The target is a DUF2521 domain-containing protein from Cytobacillus, possibly just one domain of it. The binding site is mostly helical, mixing nonpolar and aromatic side chains with charged ones.

Target sequence: MTLITTFEDKRREKQLKYEKSVLKEISIKDLKEQVKHLFGSSRLLTGLMNHAGIEEACYDMAIEAYLLGAHYSHFGTSGETATTVQHRCKGDLTHFTNTLYHFFLYWAQNEEGAYSESLIYSCEQYIYSWWMEGFENGRKRHKLRLH

The starting design, a 70-residue minibinder with three helices: HEFFGRLRRFAASSSLPKEELGIFDSLASLFNKALAHPDEKATKKEIAESGSLFLELLEKLQADPSFDDN

Modelled complex:
Amino acid sequence: MTLITTFEDKRREKQLKYEKSVLKEISIKDLKEQVKHLFGSSRLLTGLMNHAGIEEACYDMAIEAYLLGAHYSHFGTSGETATTVQHRCKGDLTHFTNTLYHFFLYWAQNEEGAYSESLIYSCEQYIYSWWMEGFENGRKRHKLRLH
Amino acid sequence: HEFFGRLRRFAASSSLPKEELGIFDSLASLFNKALAHPDEKATKKEIAESGSLFLELLEKLQADPSFDDN
């Protein structure tokens, strides 16, 4: 019988509720501004600015990065720097960066080479900026709870 | 299932109408298909058409009472 409320079921429900509350923190205005900044940071992306559908991938990846930063924010309350905490989740941050980068290559049908290096730096900056925002706002929530 | 997976979970546990929930499912399916089959131009067009509603739906999710945690 697996119908009794298990510790695992309560953890999953709690995690979902936490993630939902973190989603409410994310500003639609900031999502738009950061995509606009991303598109201005690379000549390749500037050429893609008028492509409907691309922005939504950026918004989804921003939400993922923000939630990851919020998830790891409790390490900041135990004294770790943001840089140290980023190392703990470097695999996920690299994965998000590469996912966004390859999606842009798909839309651009880009030639390999010099343009790609500028693009991956832009993707990395976008992902890490959203991670940092989630981490810092998560630290604020933990500070309020310590007392 | 890289794109929109988390948003689909949020939408599934919300009080949004089923029609609006389906849009997140459609976006997730289309984006994942695009990554698996990069040669299909129809997928890009479908993404563009479905994606125009994304921010409106995200805003509705953020306003959903089931997302309040008290």
């Amino acid at each position: 019988m697996t119908l009794i409320t298990t510790f695992e079921d309560k953890r999953r429900e709690k995690q979902l509720k936490y993630e939902k509350s973190v989603l409410k923190e994310i500003s639609i205005k900031d999502l738009k501004e950061q995509v606009k900044h991303l598109f201005g940071s690379s000549r390749l992306l500037t050429g893609l600015m008028n492509h409907a559908g691309i922005e939504e991938a950026c918004y989804d990846m921003a939400i993922e990065a923000y939630l990851l930063g919020a998830h790891y924010s409790h390490f900041g309350t135990s004294g770790e720097t943001a840089t140290t905490v980023q190392h703990r989740c470097k695999g996920d941050l690299t994965h998000f960066t590469n996912t966004l980068y390859h999606f842009f290559l798909y839309w651009a049908q880009n030639e390999e080479g010099a343009y790609s290096e500028s693009l991956i730096y832009s993707c990395e900056q976008y992902i890490y900026s959203w991670w940092m925002e989630g981490f810092e706002n998560g630290r604020k929530r933990h500070k309020l709870r310590l007392h | 299932h890289e794109f929109f997976g988390r948003l689909r979970r949020f939408a599934a546990s919300s009080s949004l109408p089923k029609e609006e929930l389906g849009i997140f499912d459609s976006l997730a399916s289309l984006f994942n298909k695009a990554l698996a089959h990069p040669d299909e131009k129809a997928t890009k067009k479908e993404i563009a058409e479905s994606g125009s509603l994304f921010l409106e739906l995200l805003e509705k999710l953020q306003a959903d009472p089931s997302f309040d945690d008290n």

Nothing here was tested in a laboratory: all structures and effects on binding are a model's predictions. Each candidate makes changes to the template, the best binder so far, and is compared with it.

## Positions 44 and 58

What do K44M and L58W do in the binder's third helix? The modelled interaction gets much weaker, so neither is kept. M44 still lies against target Y106 and W107. L58 fitted among target L23, I28 and I63; W58 reaches I26 and L31 too and hydrogen-bonds to L23's backbone. Binder F3, however, loses target A57, M61 and T99, suggesting that the large ring may displace the binder.

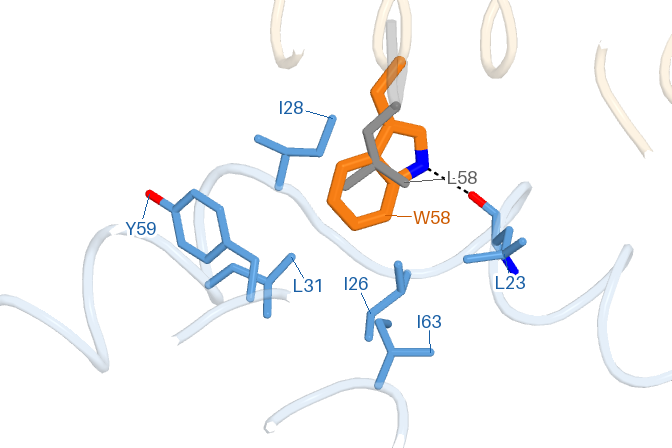
L58W among target L23, I28 and I63, with the old side chain gray, the new one orange and target residues blue. These views use one predicted model apiece and draw its polar contacts as dashes; only those that persist from model to model count as bonds in the text.

## Positions 50 and 51

What about S50I and G51S, in the same helix? The modelled interaction gets stronger, and this becomes the template. Position 50 has no steady target contact either way. G51 only grazed target E56, whereas S51 rests against it. A small side chain may fill a gap there, though the two changes are not separated.

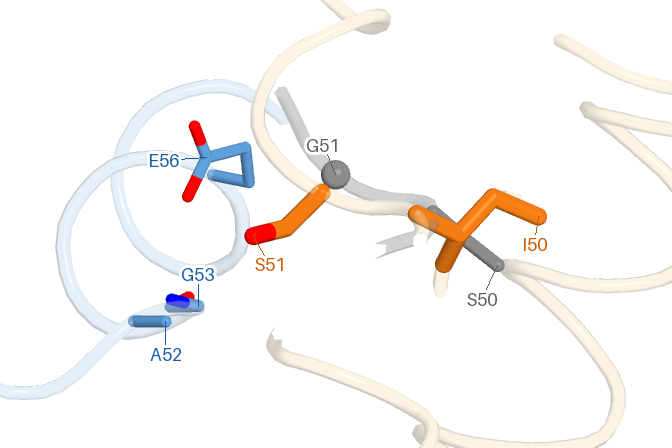
G51S and S50I near target A52, G53 and E56.

## Positions 7, 54 and 62

How do the aromatic changes L7F, F54Y and Q62F fare? They leave the modelled interaction much weaker and are dropped. In the first helix, F7 trades target L23 for charged D60. Y54 loses target Y59. F62 lies against target residues 26 to 28 and L31, but cannot make glutamine's hydrogen bonds to the L23 and I26 backbone. Any of these could contribute.

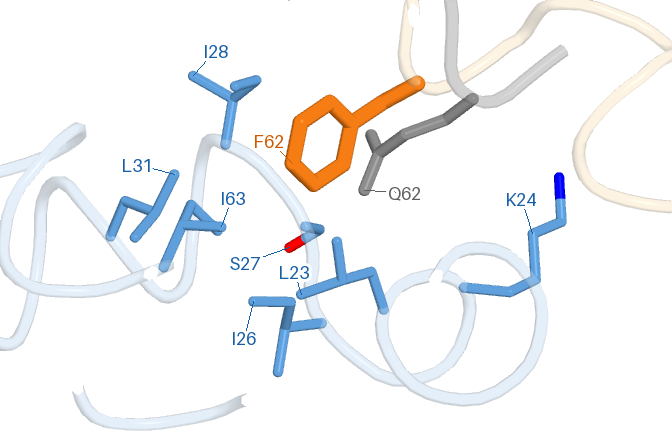
Q62F beside target L23, I26, S27, I28 and L31.

## Positions 47 and 66

What follows from I47V and S66E? A weaker modelled interaction, so the template stands. I47 touched target W107, while valine, one carbon shorter, only brushes A52 and G53. Loop position 66 hardly meets target K20 with either side chain, so the added charge forms no salt bridge. Lost nonpolar contact is a plausible cost.

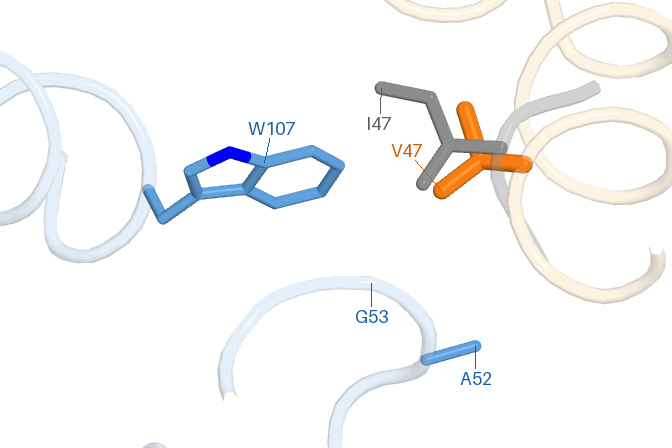
I47V near target A52, G53 and W107.

## Positions 54 and 55

What happens with F54M and L55I? The modelled interaction weakens, and both are discarded. M54 keeps target E56 and Y59, and I55 keeps target I28, K32 and Y59. Elsewhere, binder F3 loses target D60 and binder L7 loses target L23. The unchanged local partners do little to explain the result.

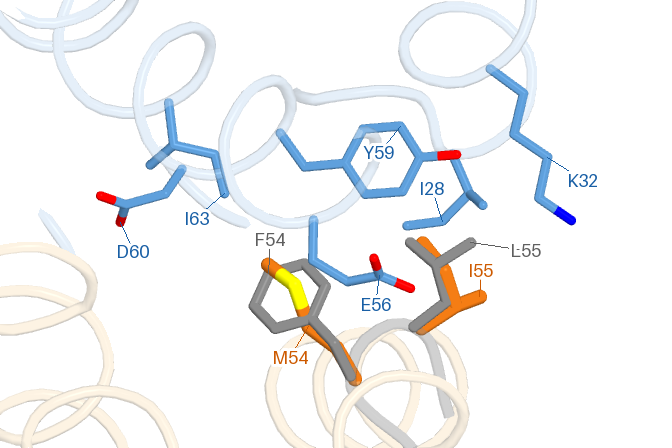
L55I and F54M by target I28, K32, E56 and Y59.

## Positions 38 and 58

How does L58W fare alongside P38L? The modelled interaction is much weaker, and the template stays. Loop residue P38 touched target Y106; leucine finds no steady partner. W58 again bonds to the target's L23 backbone, but leaves I63. Both tryptophan candidates do badly, which hints that this nonpolar patch suits something smaller, although neither isolates the change.

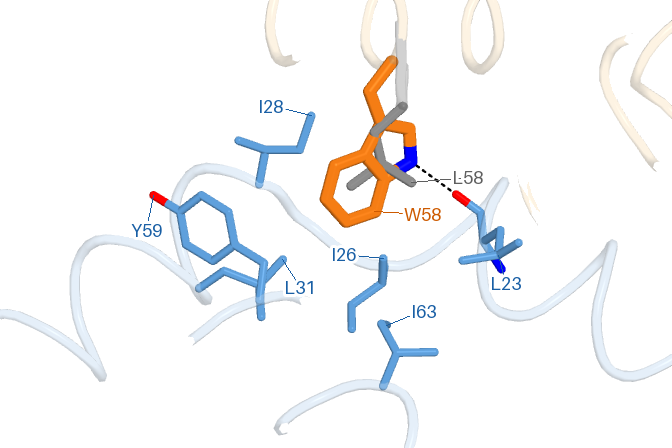
L58W among target L23, I26, I28, L31, Y59 and I63.

## Positions 3, 44 and 48

What comes of F3G, K44L and A48M? The modelled interaction weakens sharply, so none carries forward. F3, in the binder's opening loop, spanned target A57, D60, M61, T99 and F103; glycine merely skims D60. L44 retains target W107, and M48 settles against target A52. Removing such a well-surrounded ring is the likeliest cause.

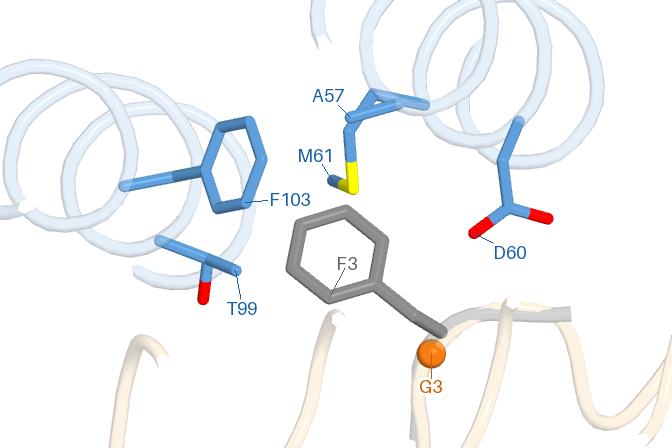
F3G near target A57, D60, M61, T99 and F103.

## Positions 44 and 54

What is the effect of two glutamines, K44Q and F54Q? The modelled interaction gets weaker, and the pair is set aside. Position 44 moves from target W107 to H51 and A52. Q54 keeps target E56 and Y59 and adds a hydrogen bond to E56's backbone. That bond may not repay the loss of nonpolar surface against the two aromatic residues.

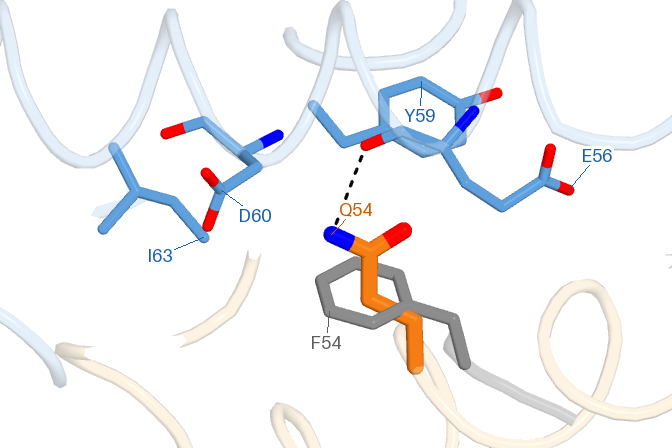
F54Q beside target E56, Y59, D60 and I63.

## Positions 7, 44 and 51

Where do L7F, K44Q and S51G lead? To a weaker modelled interaction, leaving the template in place. F7 again exchanges target L23 for D60, a poorer partner for a nonpolar ring. Q44 retains target W107 this time, while G51 all but lets go of target E56. This fits a benefit from S51 without proving one.

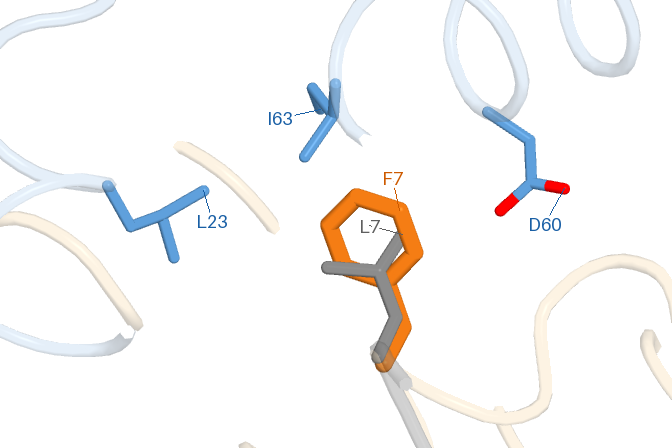
L7F near target L23, D60 and I63.

## Positions 54, 55 and 67

What do F54M, L55W and F67Q bring? A much weaker modelled interaction, and they are not retained. M54 loses target E56, while W55 adds target L31 to leucine's partners. In the binder's tail, F67 covered target K20, L23 and K24, but glutamine reaches only K24. A ring probably suits that leucine and the lysines' carbon chains better.

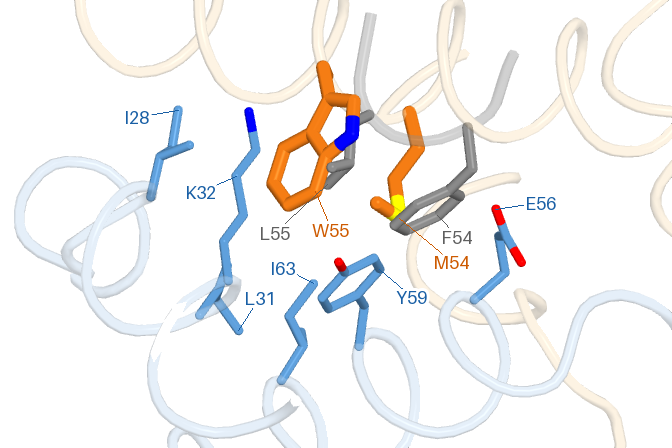
L55W and F54M by target I28, L31, K32, E56 and Y59.

## Positions 2 and 31

What happens with two prolines, E2P and F31P? The modelled interaction stays about the same, as does the template. Position 2 had little target contact to lose. In the second helix, F31 lay against target G53, A57 and F103; P31 instead meets Y106 and W107, with a backbone hydrogen bond to Y106. Binder L27 and L30 also gain contacts, so repositioning may compensate.

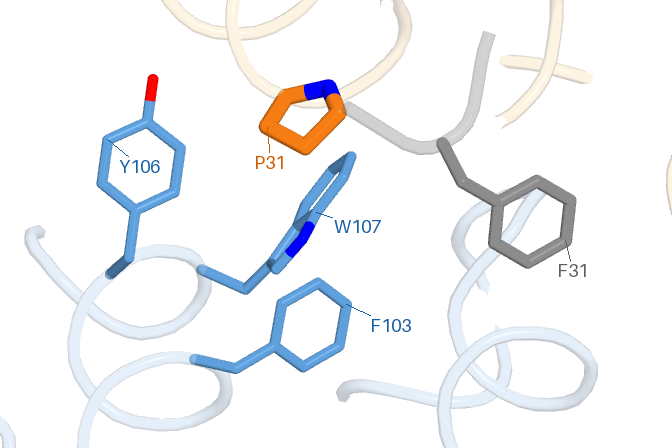
F31P near target F103, Y106 and W107, with the old binder overlaid on the new pose.

## Positions 6 and 54

How do R6Y and F54M fare together? The modelled interaction is essentially unchanged, and neither is adopted. R6 formed salt bridges with target E19 and E64. Tyrosine gives these up but touches both residues and L67, with a backbone hydrogen bond to E64. M54 adds target D60. Close packing may stand in for charge pairing, or the changes may offset each other.

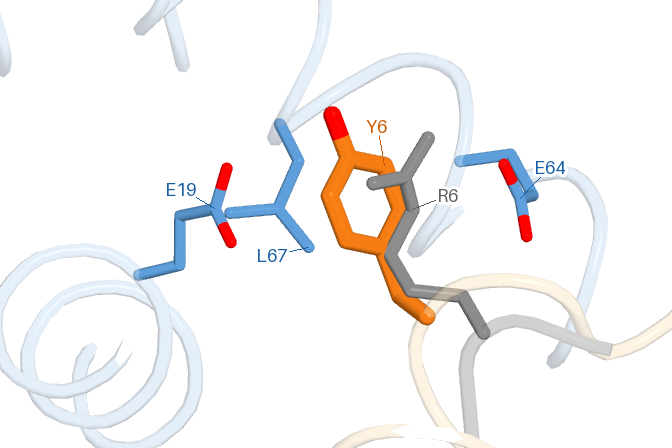
R6Y among target E19, E64 and L67.

## Positions 31 and 54

What about F31E and F54V? The modelled interaction gets far weaker, so both are dropped. Binder E31 has no steady target contact, while V54 keeps target E56 and Y59. Binder P38 and K44 also lose target Y106 and W107. Unlike proline, charged glutamate finds no alternative seat on this aromatic patch, which may explain the loss.

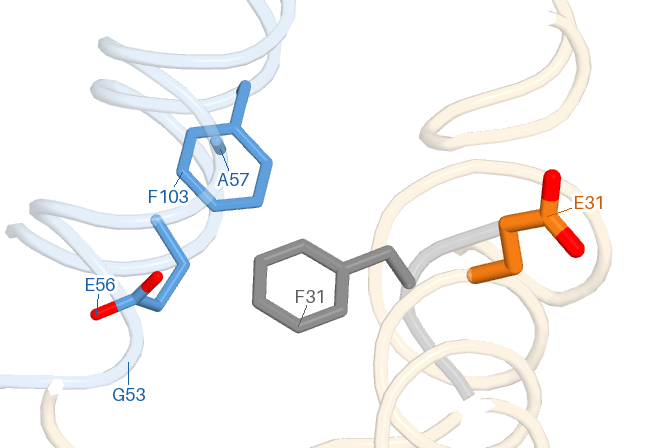
F31E near target G53, E56, A57 and F103.

## Positions 35, 54 and 67

What results from L35M, F54I and F67I? The modelled interaction is weaker, and the template holds. M35 keeps target F103 and adds Y106. However, I54 loses target Y59, and I67 loses target L23 and K24, retaining only K20. These branched side chains seem to cover less of the target than the rings did.

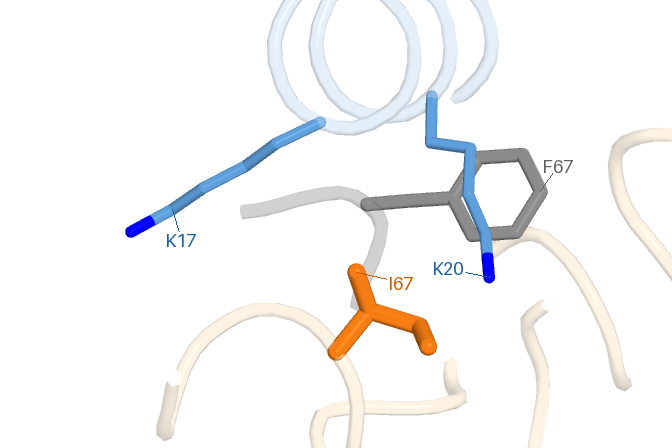
F67I near target K17 and K20, with the old binder overlaid on the new pose.

## Positions 3, 4 and 67

What do F3L, F4W and F67L do? They weaken the modelled interaction and are left behind. L3 loses target A57, D60 and F103 while gaining E64 and F96. W4 takes over much of F3's old site, giving up target E56 and its backbone hydrogen bond to D60. L67 keeps only target K20. Rearrangement at either end could be responsible.

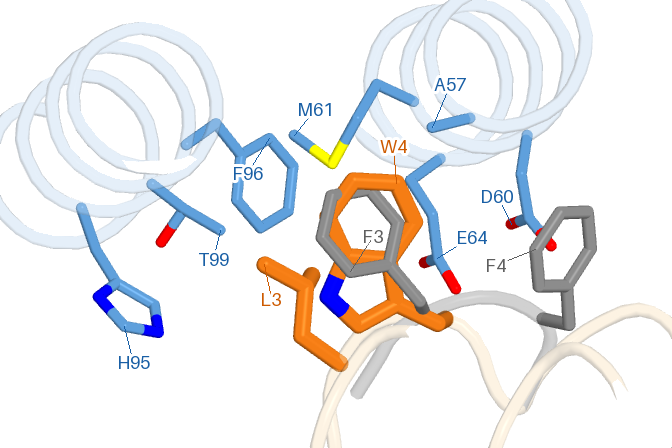
F3L and F4W by target A57, D60, M61 and T99, with the old binder overlaid on the new pose.

## Positions 1, 13 and 62

How do H1E, S13G and Q62L turn out? The modelled interaction gets stronger, and all three enter the template. Binder E1 loses histidine's contacts, including hydrogen bonds to target D60 and H95, though binder E2 now bonds to H95. G13 gives up hydrogen bonds to target K20. L62 loses glutamine's backbone partners but stays against target L23, a natural match for leucine. With so much lost, the contacts do not readily explain the gain.

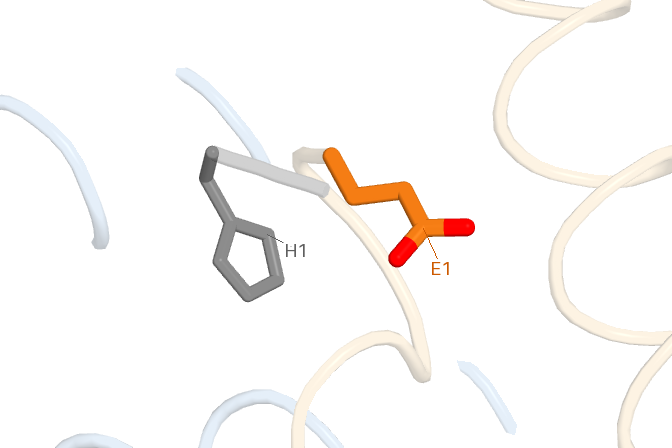
H1E, with the old binder overlaid on the new pose and no target residue close enough to draw.

## The resulting binder

The best design carries H1E, S13G, S50I, G51S and Q62L. Its modelled interaction is much stronger than the starting design's, and its interface is predicted with confidence.

Final sequence: EEFFGRLRRFAAGSSLPKEELGIFDSLASLFNKALAHPDEKATKKEIAEISSLFLELLEKLLADPSFDDN

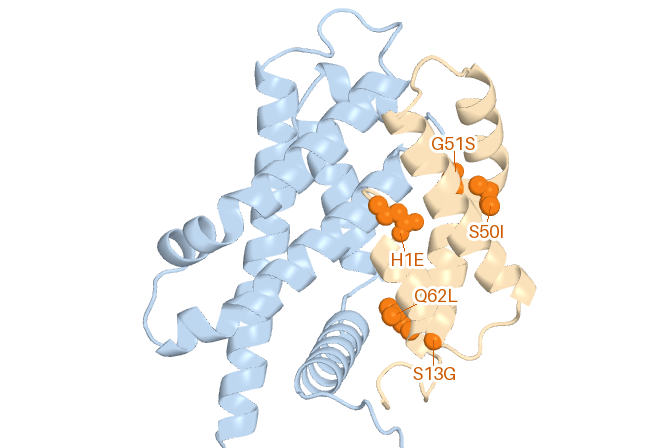
The final complex, with the target pale blue, the binder pale orange and side chains that differ from the start as orange spheres.

## What this target wants

Because the changes came in groups, preferences at single positions are inferences. The predictions favor phenylalanine at binder position 3, against target A57, M61, T99 and F103, and at 67, against target K20 and K24. Binder F4 and F10 supply further ring contacts. F31 suits the patch around target F103, and F54 suits target E56 and Y59, although proline and methionine, respectively, were each tolerated in one combination.

Medium aliphatic side chains are favored in the third helix: I47 by the target's aromatic patch, L55 against target Y59, L58 against target I28 and I63, and L62 against target L23. Among polar residues, the best design keeps S51 beside target E56 and K44 along target Y106 and W107. R6 pairs with target E19 and E64, though that charge appears replaceable.

The predictions argue against bulky rings at binder positions 7, 55, 58 and 62, glutamate at 31, and replacing the rings at 3 and 67. Above all, they favor side chains that fit the nonpolar patches, since extra hydrogen bonds alone did not ensure a stronger modelled interaction.